# Designing an antibody Fv against a Gemmiger DUF739 protein

The target is a DUF739 family protein from Gemmiger, possibly just one domain of it. The site is largely helical and combines hydrophobic patches with basic side chains.

Target sequence: MKGSYRELHSAIIRAGFTCSNLASAIGISPQALSHKMNGYSLFTTKEIARIGKVLNIPKNDYYTIFIEPLT

Starting Fv: VH: EVQLVESGPSLVKPSQTLSLTCSVTGDSVTSDAWNWIRKFPGNKLEFMGYIFSGPYTYYKPSLKSRISITRDTSKNQYFLQLNSVTAEDTATYYCAREEYDEESGVWIIKYWGQGTSVTVSS VL: DIQMTQTTSSLSASLGDGITISCRASQDIGKELNWYQQKPDGTVKLLIYYASRLQSGVPSRFSGSGSGTDYSLTISNLEQEDIATYFCQQGLQNPTTFGGGTKLEIK

Predicted complex (target, then binder):
């Protein structure tokens, strides 16, 4: 898996979340979130949308946060 | 079909707290974003805030010091509290569901309640 | 905050005419622009989302266009039920913001 989700981790911390309460906010288990952030499975488009909504991520940051780890 | 109905007092005195309820049918308030929006005399619309999945909220910064949005999943309702109201808070208050549209990739405020008129006056 | 401007506050038109309502954003909003209809009784419904996509159940005489900062709602073949105030709204950035509205009257 290329890259880590380093920028997502940073966004979580800046928003005052933990990974556990982010998982709760977007309706997945902490294990499912951990697997996705470690590259064992992919975020769905709806999961990305919910993360962006709850963390109030500016649209200009989506590529860096969600797409660059896949490249 | 998702339906939203606002309820609460039509008259509130200055300095008191305005409390409104949105009753939702046709979907659970535990999904998507659930908004409060108001329309002032003169037809200006103002977004106030939303509650998203669980207790996570976003508030318009100018209202942040006096607004609270909460939910009760067992009753499928969500609530607005607006503290320290003045005559400038006189408006029609709407609850509205915002949902993600997968085709366009954006969040859309799609379903609105009928609105409830609130007057702030002595 | 992104400011949304509808420079025309009211319009008057005849049944069967076409009209266009303009909306300008203070910055590029990437087509995250929606149009709402508020009837005289105060009820609000979504007409157009993502600048040009027609919401289900909305008559095809409504259409939207635009990109960047400039957007338009067009209503062709006006009917009596179209008497309403029309609002644009940007969905790009919190807090979401609305235009000042354009009131349509049928003469």
């Amino acid at each position: 898996m290329k890259g880590s989700y380093r920028e997502l981790h940073s966004a979580i911390i800046r928003a005052g979340f933990t990974c556990s309460n982010l998982a709760s906010a977007i309706g997945i288990s902490p294990q499912a979130l951990s697997h996705k952030m470690n590259g064992y499975s992919l975020f769905t488009t709806k999961e990305i949308a919910r993360i962006g909504k709850v963390l109030n991520i500016p649209k200009n940051d989506y590529y860096t946060i969600f797409i660059e780890p896949l490249t | 079909e998702v339906q939203l109905v606002e309820s609460g007092p039509s008259l509130v005195k200055p300095s008191q707290t305005l409390s409104l309820t949105c009753s939702v049918t046709g979907d659970s308030v535990t999904s998507d974003a659930w908004n409060w929006i108001r329309k002032f005399p003169g037809n200006k619309l103002e977004f106030m805030g939303y509650i998203f999945s669980g207790p996570y909220t976003y508030y318009k910064p100018s209202l942040k010091s006096r607004i609270s949005i909460t939910r009760d999943t067992s009753k499928n309702q969500y609530f607005l509290q607006l503290n320290s109201v003045t005559a400038e808070d006189t408006a029609t208050y709407y609850c509205a569901r915002e949902e993600y549209d997968e085709e366009s990739g954006v969040w859309i405020i799609k379903y609105w309640g009928q609105g409830t008129s609130v007057t702030v006056s002595s | 905050d992104i400011q949304m401007t509808q420079t025309t506050s009211s319009l008057s038109a005849s049944l069967g005419d076409g009209i266009t309502i303009s909306c300008r954003a203070s910055q590029d909003i990437g087509k995250e622009l929606n149009w709402y209809q508020q009837k005289p009784d105060g009820t609000v419904k979504l007409l157009i989302y993502y600048a040009s996509r027609l919401q289900s159940g909305v008559p095809s005489r409504f259409s939207g266009s635009g990109s960047g900062t400039d957007y338009s709602l067009t209503i062709s073949n006006l009917e009596q039920e179209d008497i309403a105030t029309y609002f644009c709204q940007q969905g790009l950035q919190n807090p979401t913001t609305f235009g000042g509205g354009t009131k349509l009257e049928i003469k």

All structures and binding effects described here come from computation, not measurement. Residues are numbered sequentially along each chain, without an antibody numbering scheme.

Initially, heavy-chain Tyr50, Phe52 and Trp107 surround target Lys53, which forms a salt bridge with heavy-chain Glu98. Heavy-chain Tyr56 covers target Phe17, Ala25 and Val54, while the light chain meets target Asn56 and Lys59. Each step mutates the template, meaning the best design so far.

## The aromatic residues of CDR-H2 and CDR-H3

Step 1 makes heavy-chain Tyr56→Phe and Glu98→Ala, which greatly weaken predicted affinity. Phenylalanine lacks the hydroxyl that presumably bonds to the backbone of target Asn21, and alanine cannot form the salt bridge to target Lys53. Either loss could matter, but the variant cannot be placed reliably on the target.

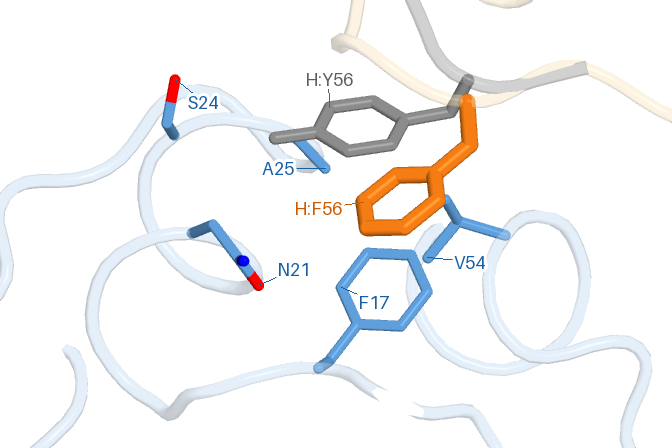
Heavy-chain Tyr56→Phe is overlaid on the template's pose near target Phe17, Asn21, Ala25 and Val54, with the old side chain gray, the new one orange and target residues blue. Only one of the repeated predictions is pictured each time, with dashes for its possible hydrogen bonds; the text follows the consensus of the predictions, so the two can differ.

Step 2 sets heavy-chain Tyr100→Asp and Trp107→Asp against the template: modelled binding is far weaker. Both original rings rest on target Ala49, and the tryptophan also bonds to its backbone and lies against target Arg50 and Lys53. No dependable complex emerges, which suggests that negative charge cannot replace this packing, even beside basic residues.

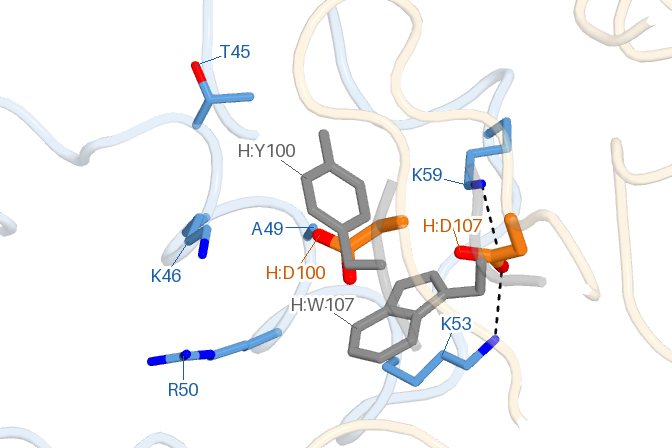
Heavy-chain Tyr100→Asp and Trp107→Asp are shown with target Ala49, Arg50 and Lys53.

Carrying heavy-chain Phe52→Trp and Tyr56→Met in step 3, the binder is predicted to bind less well. Tryptophan keeps the old contacts and adds a hydrogen bond to the backbone of target Ala25, but methionine retains only target Phe17. The reduced coverage may outweigh the new bond.

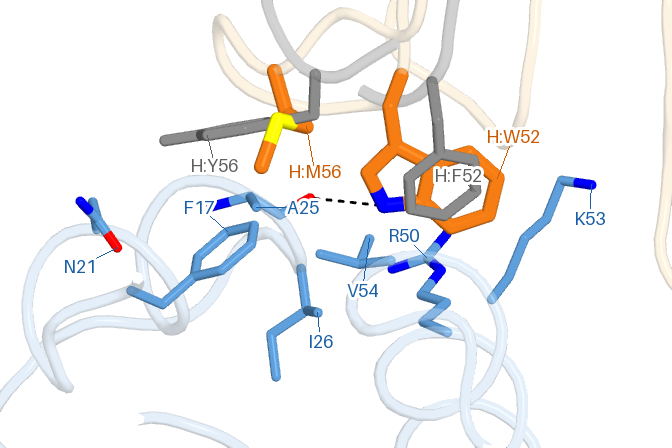
Heavy-chain Phe52→Trp and Tyr56→Met are shown with target Phe17, Ala25, Arg50 and Val54.

## CDR-H2 and the neighbouring loops

Step 4 combines heavy-chain Phe52→Tyr and Tyr56→Ala with light-chain Asn94→Trp, sharply lowering predicted affinity. Alanine is probably too small to cover target Phe17, Ala25 and Val54, and the light chain gives up the asparagine that bonds to target Asn56. Without a trustworthy model of the complex, these explanations remain tentative.

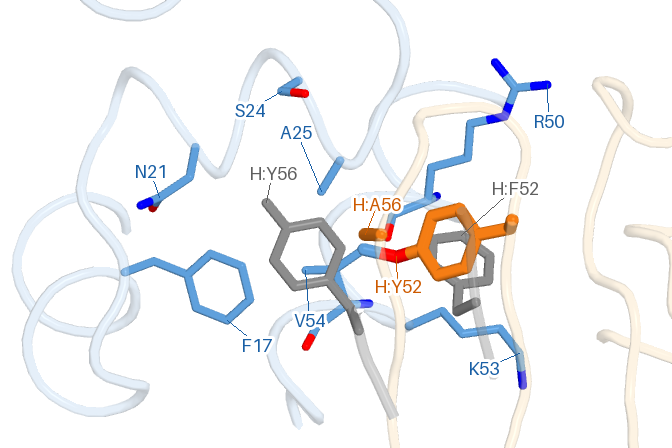
Heavy-chain Phe52→Tyr and Tyr56→Ala appear beside target Phe17, Ala25, Lys53 and Val54.

Step 5 compares heavy-chain Tyr50→Asn plus light-chain Asn94→Phe with the template: computed binding is weaker. The new phenylalanine reaches target Lys53, but heavy-chain Asn50 makes no lasting contact, and heavy-chain Tyr56 loses its hold on target Asn21 and Val54. The original tyrosine at heavy-chain position 50 may help seat the whole loop.

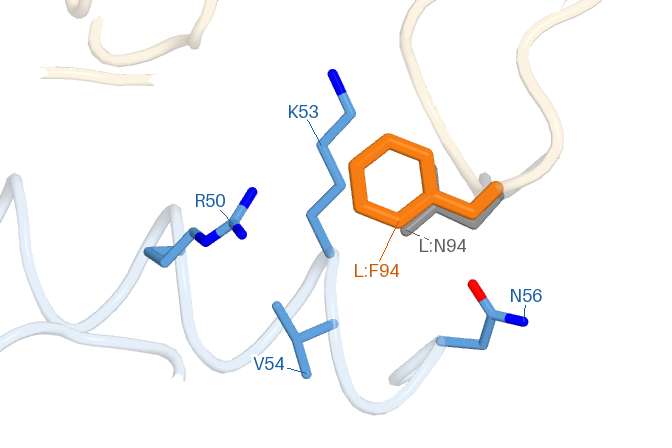
Light-chain Asn94→Phe is shown near target Lys53 and Asn56, with the old binder overlaid on the new pose.

With heavy-chain Tyr50→Arg and Tyr56→Leu and light-chain Leu92→Trp in step 6, predicted binding is severely impaired. The bound arrangement is uncertain. Plausibly, arginine brings an unwelcome positive charge next to target Lys53, while leucine covers the patch around target Phe17 less fully than a ring does.

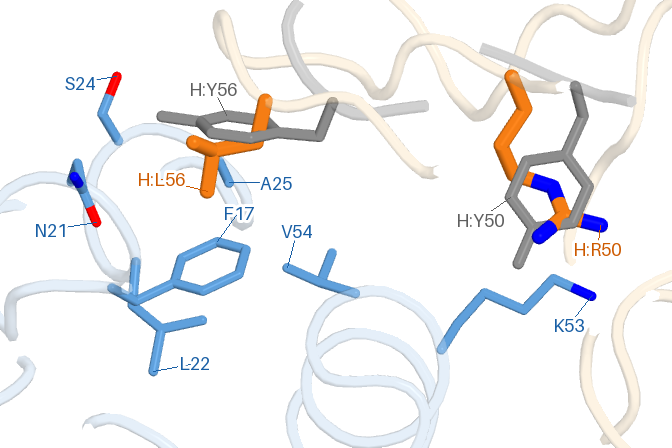
Heavy-chain Tyr50→Arg and Tyr56→Leu are drawn with target Phe17, Ala25, Lys53 and Val54.

Step 7 makes heavy-chain Ala33→Ser and light-chain Leu92→Tyr, which improve predicted affinity. Tyrosine preserves the packing against target Lys59 and adds a hydrogen bond to target Asn60, something a leucine side chain cannot do. Serine, like alanine, only grazes target Lys53. Elsewhere, heavy-chain Tyr50 bonds to that lysine's backbone and heavy-chain Tyr58 meets target Asn56. Either mutation could contribute, and both enter the template.

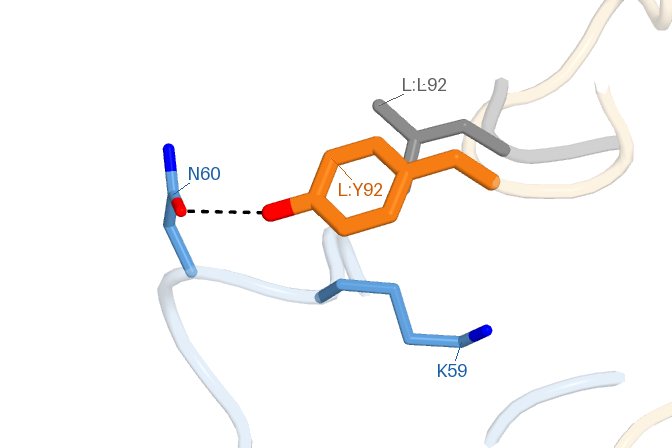
Light-chain Leu92→Tyr is shown with target Lys59 and Asn60.

Step 8 weighs heavy-chain Tyr50→Gln and Tyr56→Phe against this template: expected binding is far weaker. Glutamine hardly reaches target Lys53, and phenylalanine keeps the hydrophobic contacts but drops the bond to target Asn21. Both chains also lose contacts with target Asn56, so the disturbance seems to spread across the interface.

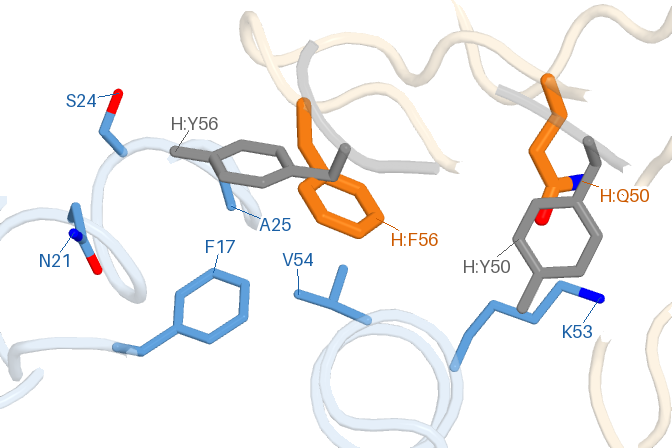
Heavy-chain Tyr50→Gln and Tyr56→Phe appear with target Phe17, Asn21 and Lys53.

Carrying heavy-chain Ser53→Phe, Gly54→Ser and Ile108→Phe in step 9, the binder is improved in modelled binding. Heavy-chain Phe53 trades hydrogen bonds to target Ala25 and Arg50 for packing against target Ile26, Gly27 and Arg50. Heavy-chain Ser54 takes over the bond to the target Ala25 backbone, so the pair may add buried surface while keeping that backbone satisfied. Heavy-chain Phe108 has no persistent target contact.

The Fv also shifts, gaining contacts at target Pro58 and Lys59 while heavy-chain Tyr50 and Tyr56 lose their bonds to the target backbone. The gain cannot be assigned to one mutation, and all three are kept.

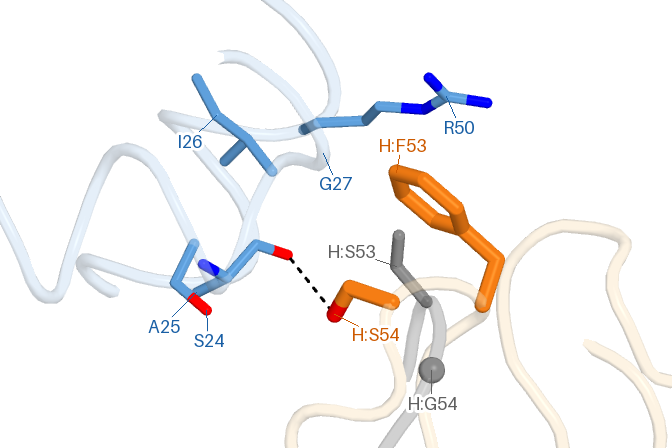
Heavy-chain Ser53→Phe and Gly54→Ser are shown near target Ala25, Ile26, Gly27 and Arg50, with the old binder overlaid on the new pose.

## The rim formed by CDR-H3 and CDR-L3

Step 10 introduces heavy-chain Glu102→Arg and light-chain Gln93→Leu, which raise predicted affinity. Leucine settles against target Asn56, which glutamine only brushed, although light-chain Asn94 loses its packing there. Arginine makes less contact with target Thr45 than glutamate did. The new packing is a possible explanation, but neither mutation is tested alone. Both join the template.

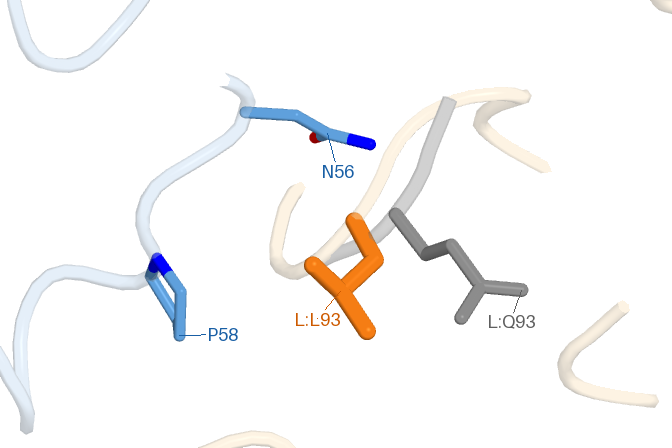
Light-chain Gln93→Leu is drawn with target Asn56 and Pro58.

Step 11 sets heavy-chain Ser104→Thr and Lys110→Asp against the template: computed binding is about equivalent. The first position skims target Lys59 either way, and the second makes no stable target contact. Gains elsewhere, including a salt bridge from heavy-chain Asp32 to target Arg50, may offset losses at target Lys53 and Lys59. Neither mutation is kept.

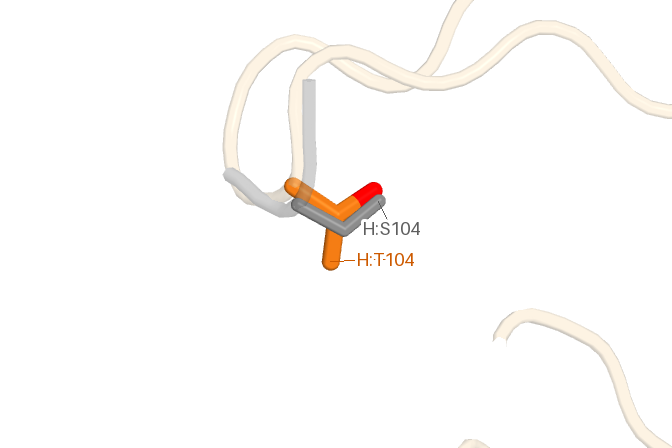
Heavy-chain Ser104→Thr is shown with no target residue near enough to draw.

With heavy-chain Tyr100→Leu and Arg102→Glu in step 12, predicted binding is essentially unchanged. Leucine still covers target Ala49 and adds target Lys46, while the restored glutamate makes only glancing contacts. This edge appears tolerant, and the template stays as it is.

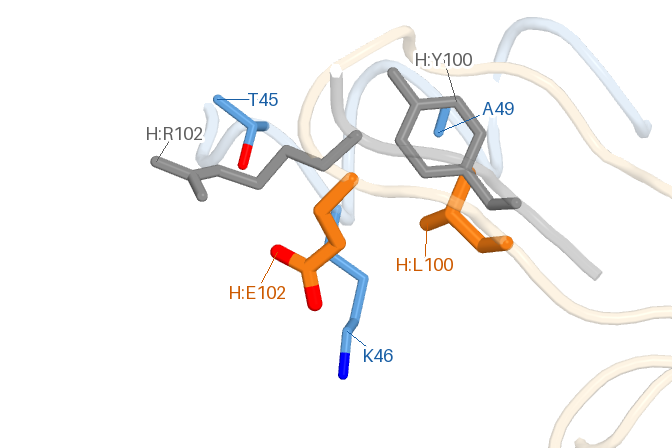
Heavy-chain Tyr100→Leu and Arg102→Glu appear beside target Thr45, Lys46 and Ala49.

## The surface from target Ala25 to Lys59

Step 13 makes heavy-chain Tyr50→Phe, Phe52→Ile and Ser54→Leu, which greatly reduce predicted affinity. Phenylalanine still lies against target Lys53, but isoleucine loses nearly all the packing against target Arg50, Lys53 and Val54. Leucine touches target Gly27 instead of bonding to target Ala25. These losses together probably explain the drop.

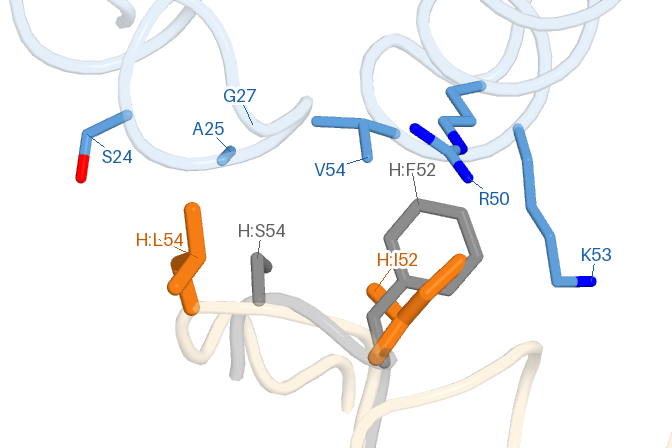
Heavy-chain Phe52→Ile and Ser54→Leu are shown with target Ala25, Gly27, Arg50, Lys53 and Val54.

Step 14 compares heavy-chain Phe53→Leu and Ser54→Gln plus light-chain Asn94→Thr with the template: modelled binding is weaker. Threonine preserves the backbone-mediated bond to target Asn56. Leucine, however, no longer reaches target Gly27, and glutamine touches that glycine while abandoning target Ala25. Polarity alone seems insufficient to replace the short serine.

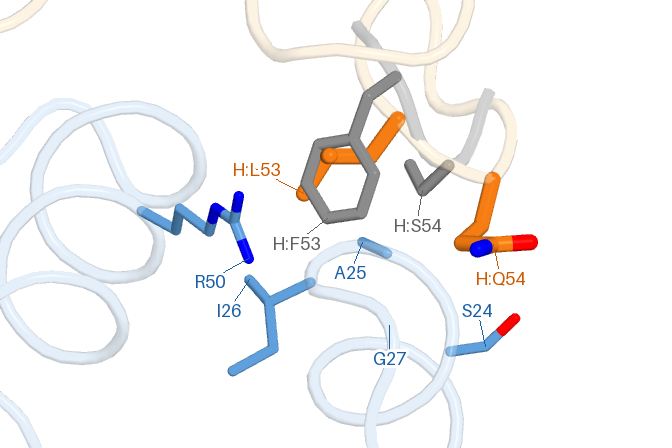
Heavy-chain Phe53→Leu and Ser54→Gln are drawn with target Ala25, Ile26, Gly27 and Arg50.

Carrying heavy-chain Tyr100→Phe and Gly105→Lys and light-chain Leu93→Ser in step 15, the binder is impaired in predicted binding. Phenylalanine keeps the contact with target Ala49, but serine scarcely reaches target Asn56. The new lysine lies against target Lys59 and Tyr62, where repulsion between like charges may cancel the benefit of added contact.

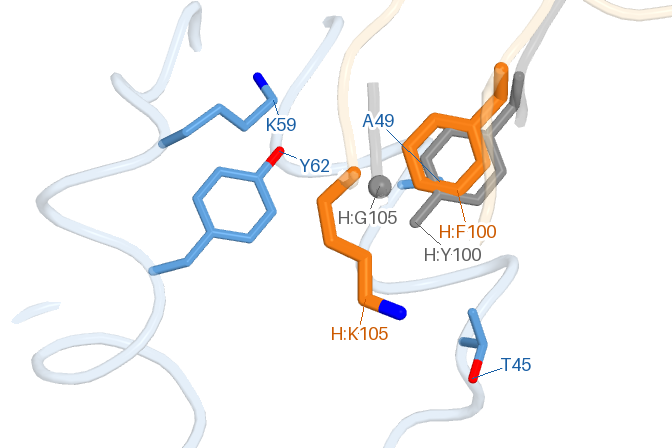
Heavy-chain Tyr100→Phe and Gly105→Lys appear with target Ala49, Lys59 and Tyr62.

## The whole interface

The best design is the template from step 10, predicted to bind far better than the start. It carries heavy-chain Ala33→Ser, Ser53→Phe, Gly54→Ser, Glu102→Arg and Ile108→Phe, with light-chain Leu92→Tyr and Gln93→Leu.

Final Fv: VH: EVQLVESGPSLVKPSQTLSLTCSVTGDSVTSDSWNWIRKFPGNKLEFMGYIFFSPYTYYKPSLKSRISITRDTSKNQYFLQLNSVTAEDTATYYCAREEYDRESGVWFIKYWGQGTSVTVSS VL: DIQMTQTTSSLSASLGDGITISCRASQDIGKELNWYQQKPDGTVKLLIYYASRLQSGVPSRFSGSGSGTDYSLTISNLEQEDIATYFCQQGYLNPTTFGGGTKLEIK

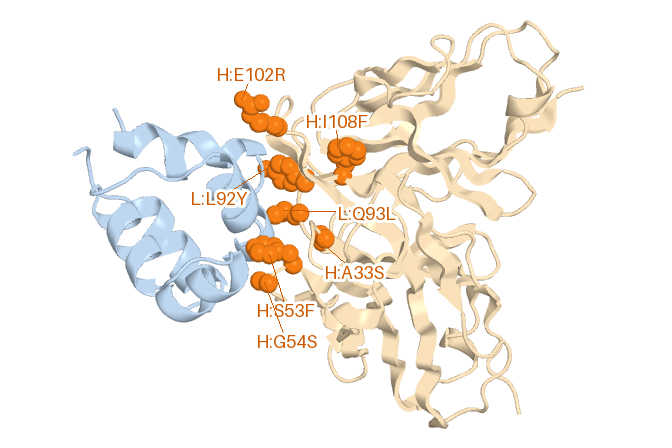
The final complex shows the target in pale blue and the binder in pale orange, with side chains that differ from the start as orange spheres.

The predictions favor an aromatic enclosure for target Lys53, built from heavy-chain Tyr50, Phe52 and Trp107, with heavy-chain Glu98 supplying the opposite charge. Around target Ala25, they favor rings at heavy-chain positions 53 and 56 and a small hydrogen-bonding serine at 54. Along the target stretch from Asn56 to Lys59, the preferred combination is light-chain Tyr92 and Leu93 for packing, with light-chain Glu32 and the backbone of light-chain position 94 providing hydrogen bonds. Heavy-chain position 100 appears to accept leucine as well as tyrosine.

Because the mutations come in groups, preferences at single positions remain inferences. With that caution, the predictions argue against replacing heavy-chain Tyr50, Phe52 or Tyr56, exchanging the CDR-H3 rings for acids, lengthening heavy-chain Ser54, or placing positive charge against target Lys53 or Lys59.